User: The target is a cupin domain-containing protein from Microbulbifer.

Target sequence: MSKHHIMFEHESASTIETVDAPDFTSHENMSGWKARAVEDAGIFMFQFEIDPGAVEYPIHTSDEAWLAYVVSGHGTLYAGDAGENRTEGITYGAGDFITFKPNTPHGWVNGDDKSLILLAKVSHSV

Starting antibody Fv, numbered sequentially along each chain: VH: EVQLVQSGAEVKKPGSSVKVSCKASGYTSNMTLYSWVRQAPGQGLEWMGEIPSVLGLTYYAQKFQGRVTITADESTSTAYMELSSLRSEDTAVYYCARSRPFVDEPPYWGQGTLVTVSS VL: NFMLTQPHSVSESPGKTVTISCTRSSGDSGSNPVQWYQQRPGSAPTTVIYRDNKRPSGVPDRFSGSIDSSSNSASLTISGLKTEDEADYYCQSHDSTTNDYVFGGGTKLTVL

In silico complex, binder last:
């Protein structure tokens, strides 16, 4: 069971609190994609676990900037245009960093192995 | 507690468009999913489409493909549904619902927006 | 086409138990989770069960959901019926062929 260890200052010493990490969950229209998230320290941190044969993540945009790190696995990132067409692609593998700038069309296709990808953005309170 | 407040009732002529808003309040906006459901007078619930607000992916029911546009603005926690080429049979109460499927949350529903299409 | 079939109406006395069925028209029983919504007259729907058997916070434990794979169906069970339970109930599930979410036709529960 994955853990979330929280270290903080209390009375001039370090204190550690430990909770379970969230479970991975899925959504029917994103077959083969599982996710979980932690939000703390002004950061929203998100993990994708992507199965071989997972549905493609079609060309889309987000108004958010994301920084990603490939923990394991491989796949292809696609650039896109306003008509949601793929323009070019690059492959990624374990150890790679990926930045998604705001309002940048992109698509995502997992490779033939399970991938684990960490994504982070600045946290926004509502 | 998540609360959803939708824009007010509208009266429209056939052939026009309507855009309904749905503003969410609460302390968590990340990885939210908005869905739109309508209910014609005396009828059941009918799913129109959904959008995961952060990811920008949009799924539309086959029946509404080409006439419906669902968008979201994460900075304001507001989702929108626009239905074009309105017909009298589009007269219905339009509901938004919000969930966080990757955090295992149930859908919470807005109060509904009556759209009346009449000549 | 994928359909979810519910009885048109059910009735039962206060304090008793009622079960509302939701039968899938196509093959793979239990493959997609089922949600249940309650709609009182003049009101928006509310979620009473999601992902087959989970209860949102604030929903009484007398509401429960179950799946019967052998009959390709889901059930909403309401025990200890109260007059406030009188409402329309809709099931919902995902159609993997179209990627649409589909509602059942609804069941009117009368508490006599």
């Amino acid at each position: 069971m994955s853990k979330h260890h929280i270290m903080f200052e209390h009375e001039s010493a370090s204190t550690i609190e430990t909770v379970d990490a969230p479970d991975f969950t899925s959504h029917e229209n994103m077959s083969g994609w599982k996710a979980r998230a932690v939000e703390d320290a002004g950061i929203f941190m998100f993990q994708f676990e992507i199965d071989p044969g997972a549905v493609e993540y079609p060309i889309h945009t987000s108004d958010e900037a994301w920084l990603a790190y490939v923990v394991s696995g491989h796949g292809t990132l696609y650039a896109g245009d306003a008509g949601e067409n793929r323009t070019e692609g690059i492959t990624y593998g374990a150890g790679d960093f990926i930045t998604f700038k705001p309002n940048t069309p992109h698509g995502w296709v997992n490779g033939d192995d399970k991938s684990l990808i960490l994504l982070a953005k600045v946290s926004h309170s509502v | 507690e998540v609360q959803l407040v939708q824009s007010g009732a509208e009266v429209k002529k056939p052939g026009s468009s309507v855009k309904v808003s749905c503003k969410a309040s609460g302390y968590t906006s990340n990885m939210t999913l908005y869905s739109w459901v309508r209910q014609a007078p005396g009828q059941g619930l009918e799913w129109m489409g959904e959008i995961p607000s952060v990811l920008g992916l949009t799924y539309y029911a086959q029946k509404f493909q080409g006439r419906v546009t669902i968008t979201a603005d994460e900075s304001t926690s507001t989702a929108y549904m626009e239905l074009s080429s309105l017909r009298s049979e589009d007269t219905a109460v339009y509901y938004c619902a919000r969930s966080r499927p990757f955090v295992d949350e149930p859908p919470y529903w807005g109060q509904g927006t009556l759209v009346t299409v009449s000549s | 086409n994928f359909m979810l079939t519910q009885p048109h109406s059910v009735s039962e006395s206060p304090g008793k138990t009622v079960t509302i069925s939701c039968t899938r028209s196509s093959g793979d029983s239990g493959s997609n989770p089922v949600q249940w919504y309650q709609q009182r007259p003049g009101s928006a729907p509310t979620t009473v069960i999601y992902r087959d058997n989970k209860r949102p916070s604030g929903v009484p434990d007398r509401f429960s959901g179950s799946i019967d794979s052998s009959s390709n169906s889901a059930s909403l069970t309401i025990s200890g019926l109260k007059t406030e339970d009188e409402a329309d109930y809709y099931c919902q599930s995902h159609d993997s062929t179209t990627n649409d979410y589909v509602f059942g036709g609804g069941t009117k529960l009368t508490v006599l």

Advisor: Every structure and binding outcome here is an in silico prediction, not a measurement.

User: What does heavy V54I do in the first round?

Advisor: Heavy V54, in CDR-H2, rests against target W66. With isoleucine the modelled interface improves, and the mutation is carried forward. Heavy I54 keeps that contact and reaches target F44 and F46, so its extra carbon probably fills this aromatic patch better. Elsewhere, heavy V103 gains a backbone hydrogen bond to target T25.

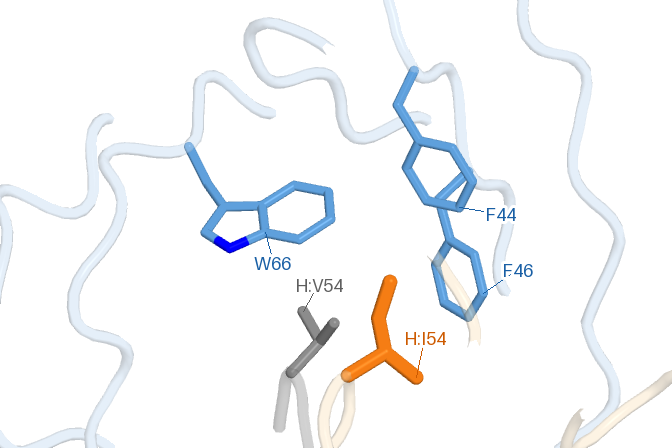
Heavy V54I with target F44, F46 and W66, showing the old side chain in gray, the new in orange and target residues in blue. Throughout, dashed lines are the polar contacts of just the one model drawn; a bond that most other predictions lack is treated as absent in the text.

User: What about heavy F102H?

Advisor: Heavy F102, in CDR-H3, lies against target S26, H27, K34, A35 and F46, with a backbone hydrogen bond to target T25. Histidine is predicted to be strongly deleterious. The variant cannot be placed reliably, so its contacts are unknown. A smaller, more polar ring may be a poor match for a site that accommodates a large hydrophobic one.

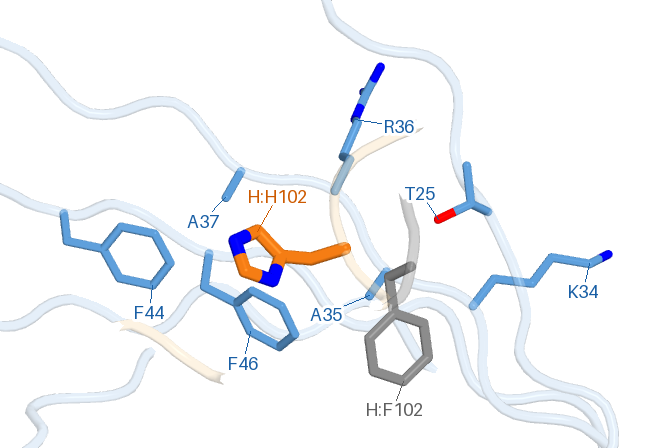
Heavy F102H with target residues including T25, K34, A35 and F46.

User: How does light H94R fare?

Advisor: Light H94, in CDR-L3, touches target E28 and hydrogen-bonds to target N29. Arginine underperforms in silico by a wide margin, and no dependable pose emerges. Although a positive charge could pair with the target's glutamate, the long, flexible side chain may not fit where the compact ring does.

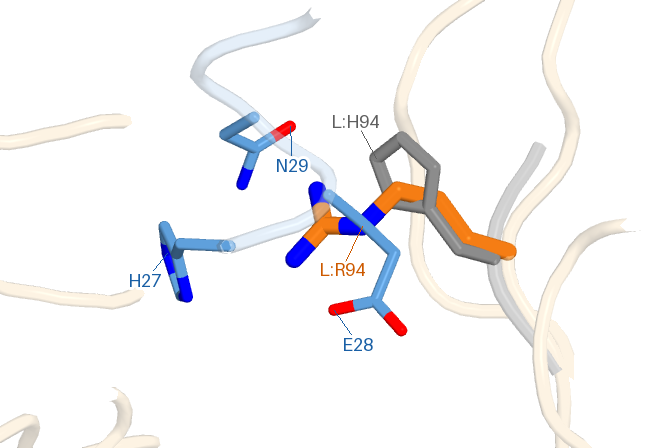
Light H94R overlaid on the earlier design's pose, with target H27, E28 and N29.

User: And light H94F?

Advisor: This replaces the same histidine beside target E28 and N29. It is predicted to be neutral, so the histidine stays. Phenylalanine lies against both residues without the hydrogen bond, while light N99 loses its contact with target N29. Taken with arginine, this suggests that a ring's shape matters more here than the bond.

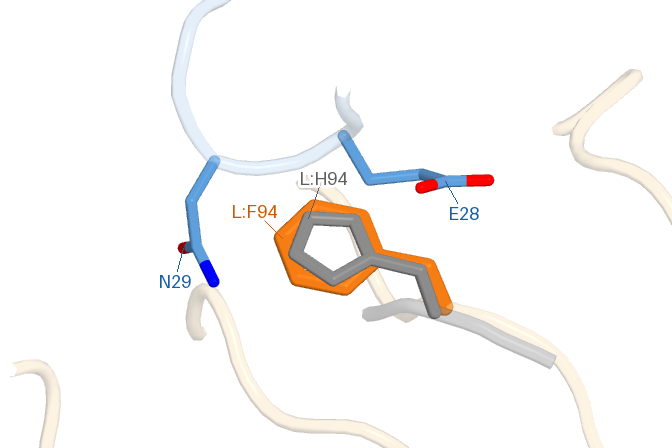
Light H94F with target E28 and N29.

User: What happens with heavy N30L?

Advisor: Heavy N30, in CDR-H1, hydrogen-bonds to target E39 and K121 and touches target F44. The modelled interface deteriorates with leucine, which keeps only the contact with target F44. The pose shifts, and despite some new contacts with target H27, heavy L55 and V103 lose their backbone hydrogen bonds to the target. The likely cause is that a hydrocarbon cannot replace an amide that both donates and accepts hydrogen bonds.

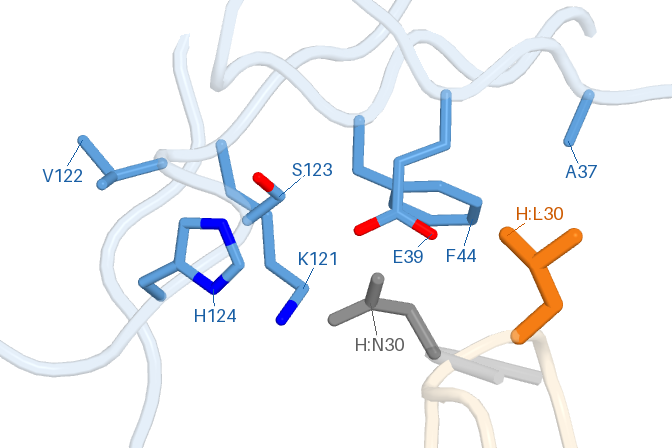
Heavy N30L with target residues including E39, F44 and K121.

User: What does heavy T28S do?

Advisor: Heavy T28, in CDR-H1, only grazes target S125. Serine performs about the same in silico and is not kept. It brushes target E39 and H124, while contacts elsewhere come and go. This position seems too peripheral for threonine's methyl group to matter much.

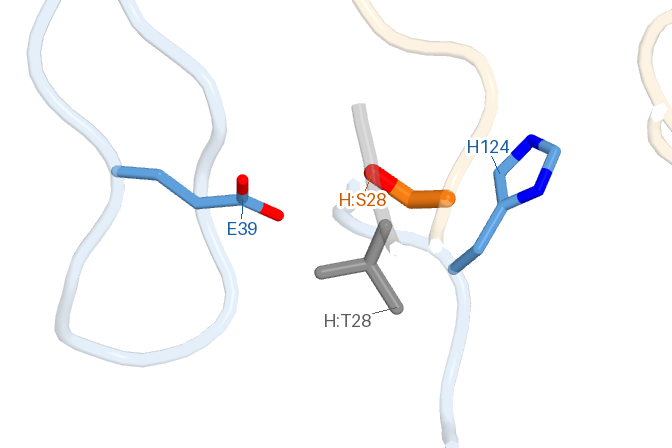
Heavy T28S with target E39 and H124, the old binder overlaid on the new pose.

User: How about heavy N30W?

Advisor: This again replaces the asparagine that links target E39 and K121 and touches target F44. The variant underperforms the best design so far in silico. Tryptophan hydrogen-bonds to target E39 and lies against it and target F44, but the bond to target K121 is gone. Both replacements lose that bond, which suggests that asparagine's ability to accept a hydrogen bond from lysine matters.

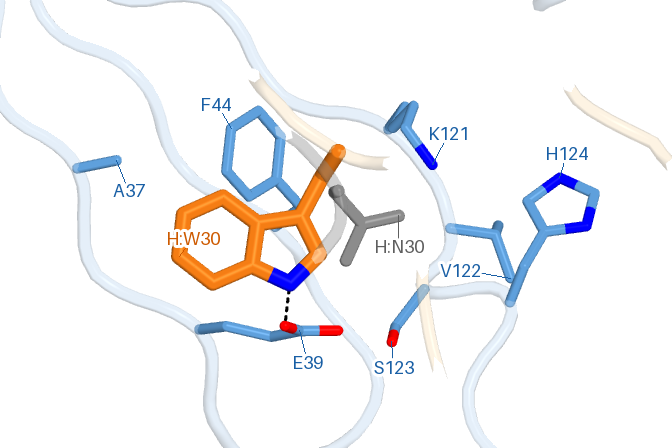
Heavy N30W with target residues including E39, F44 and K121.

User: What comes of heavy L57V?

Advisor: Heavy L57, in CDR-H2, sits against target loop residues Y57, P58 and H60. Valine is predicted to be deleterious. It touches the same residues, so the contacts alone do not explain the result. Perhaps the shorter side chain fits less snugly.

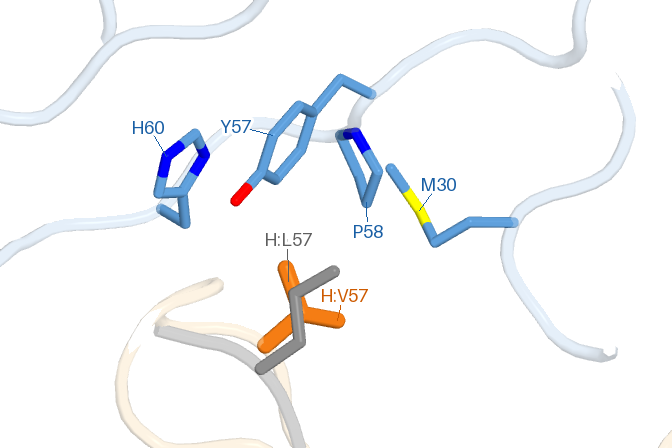
Heavy L57V with target M30, Y57, P58 and H60.

User: And the round with heavy S53V?

Advisor: Heavy S53, in CDR-H2, has no consistent contact with the target. Valine outperforms it in silico and joins heavy I54 in the best design so far. It makes no consistent contact either, though heavy P101 now touches target H27 and heavy M31 loses target A37. The contacts offer no clear explanation, but valine may help shape the loop.

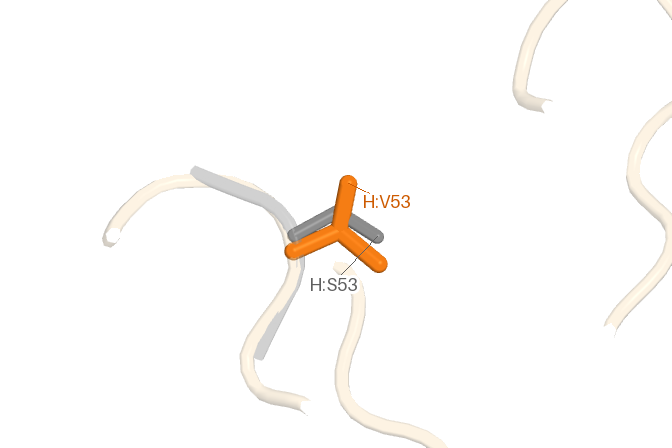
Heavy S53V, with no target residue near enough to draw.

User: What is the effect of heavy E50H?

Advisor: Heavy E50, in CDR-H2, hydrogen-bonds to target H27 and N29. With histidine the modelled interface deteriorates sharply, leaving no trustworthy pose. Glutamate's carboxylate probably anchors this target loop with a charge and geometry that histidine cannot reproduce.

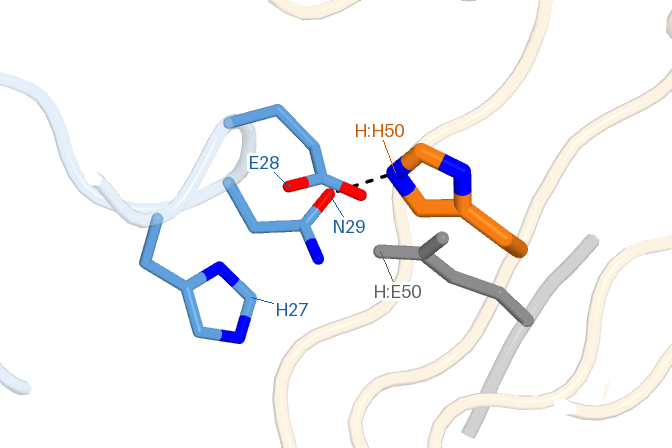
Heavy E50H with target H27, E28 and N29.

User: What about light T97D?

Advisor: Light T97, in CDR-L3, makes no lasting contact with the target. The prediction is essentially unchanged, and threonine stays. Aspartate finds no steady partner on the target either, which probably explains why the added charge matters little.

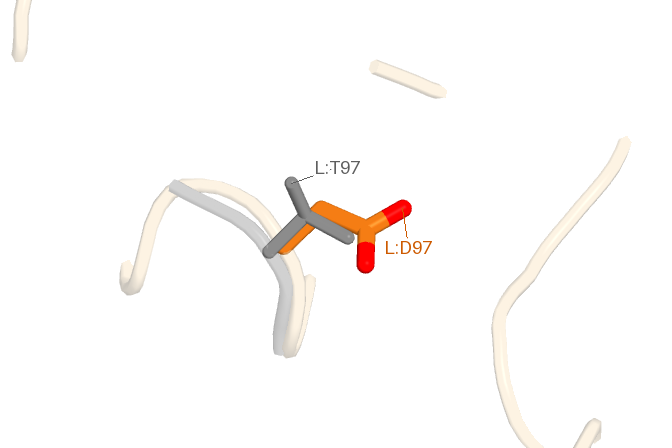
Light T97D, with no target residue close enough to show.

User: How does heavy I54N fare?

Advisor: Heavy I54 sits among target F44, F46 and W66. Asparagine is predicted to be highly deleterious. It makes a backbone hydrogen bond to target Y57 but gives up those aromatic contacts, and heavy framework residue E74 comes near the similarly charged target D63 and E64. With isoleucine ahead of both valine and asparagine, the patch appears to reward hydrophobic bulk.

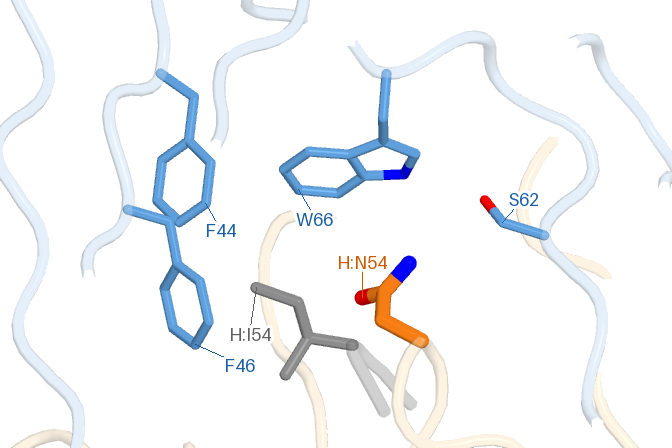
Heavy I54N with target F44, F46, S62 and W66.

User: What happens with heavy F102L?

Advisor: Heavy F102 still has its backbone bond to target T25 and touches target S26, H27, K34, A35 and F46. Leucine underperforms severely in silico. It keeps the backbone bond and meets target S26, M30 and A35, but loses target H27, K34 and F46. The pose shifts, and heavy N30 loses its partners. Hydrophobicity alone seems insufficient without the ring's size and flat shape.

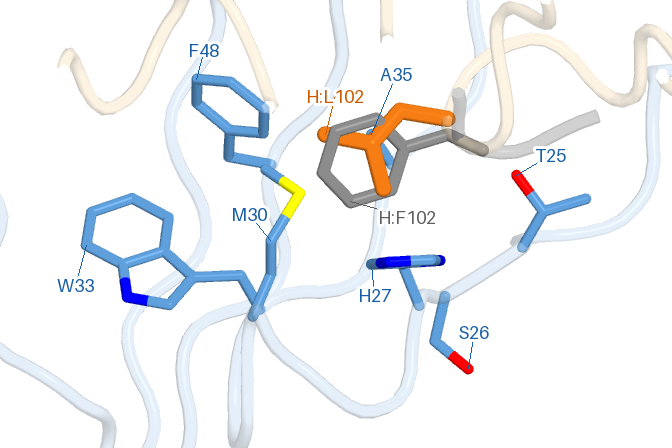
Heavy F102L with target residues including T25, S26, M30 and A35.

User: And heavy F102E?

Advisor: This replaces the same ring, which spans from the target's T25 to H27 loop segment to its strand residues K34, A35 and F46. The modelled interface deteriorates greatly. Glutamate only skims target T25, and contacts rearrange elsewhere, with heavy N30 losing its bond to target K121. Burying a charge here is probably costly, and all three replacements point to a need for a large nonpolar ring.

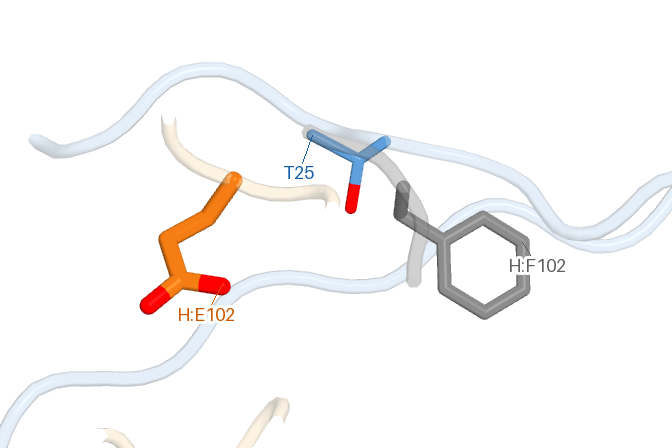
Heavy F102E with target T25, the old binder overlaid on the new pose.

User: What does heavy P101V do?

Advisor: Heavy P101, in CDR-H3, rests on target H27. Valine is predicted to be beneficial and is carried forward with heavy V53 and I54. It touches the same histidine, while heavy M31 regains target A37. So small a change in contacts leaves the cause uncertain, though removing proline's backbone constraint may let the loop settle better.

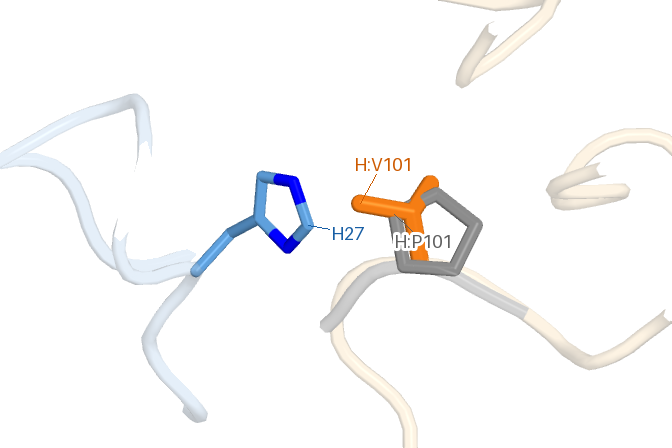
Heavy P101V with target H27.

User: How about heavy G56P?

Advisor: Heavy G56, in CDR-H2, lightly brushes target Y57, H60 and T61. In silico, proline greatly underperforms the best design so far. It presses against target H60, but neighbouring heavy L55 loses its backbone hydrogen bond to target Y57. The loop probably needs a backbone shape that glycine allows and proline does not.

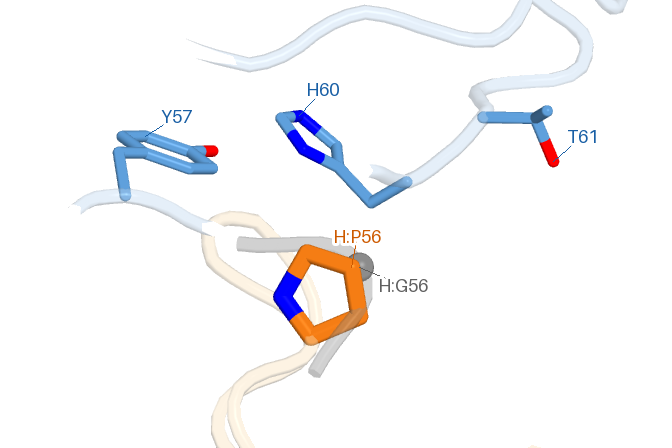
Heavy G56P with target Y57, H60 and T61.

User: Which design is best overall?

Advisor: The one combining heavy S53V, V54I and P101V, which far outperforms the start in silico and has a confidently predicted interface.

Its sequence: VH: EVQLVQSGAEVKKPGSSVKVSCKASGYTSNMTLYSWVRQAPGQGLEWMGEIPVILGLTYYAQKFQGRVTITADESTSTAYMELSSLRSEDTAVYYCARSRVFVDEPPYWGQGTLVTVSS VL: NFMLTQPHSVSESPGKTVTISCTRSSGDSGSNPVQWYQQRPGSAPTTVIYRDNKRPSGVPDRFSGSIDSSSNSASLTISGLKTEDEADYYCQSHDSTTNDYVFGGGTKLTVL

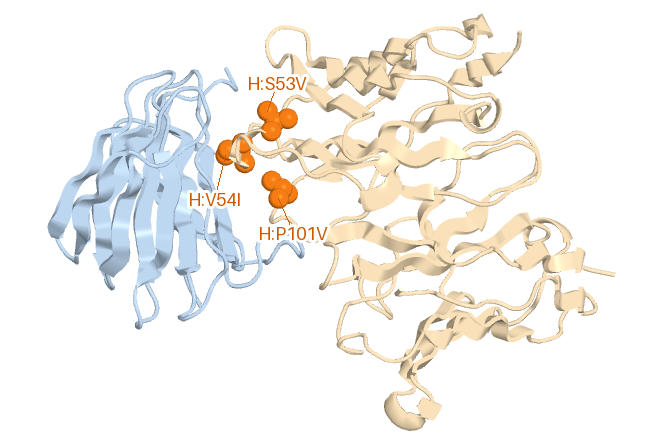
The whole final complex, with the target in pale blue, the binder in pale orange and side chains that differ from the start as orange spheres.

User: What does this target want from a binder?

Advisor: The predictions favor hydrophobic side chains against the target's aromatic strand residues. That means phenylalanine at heavy 102, reaching target F46 and F48, and isoleucine at heavy 54, against target F44, F46 and W66. They also favor leucine over valine at heavy 57, beside target Y57 and P58, and valine at heavy 53 and 101, possibly for loop shape.

Around that core, they favor well-matched polar groups: a carboxylate at heavy 50 for target H27 and N29, and an amide at heavy 30 for target E39 and K121. At light 94, either a histidine or a phenylalanine ring suits target E28 and N29. Heavy M31, L55 and Y59 and light Y101 also line the modelled interface, but their alternatives are untested.

The predictions argue against smaller or polar side chains at heavy 54 and 102, hydrophobic replacements at heavy 30, histidine at heavy 50, arginine at light 94 and proline at heavy 56.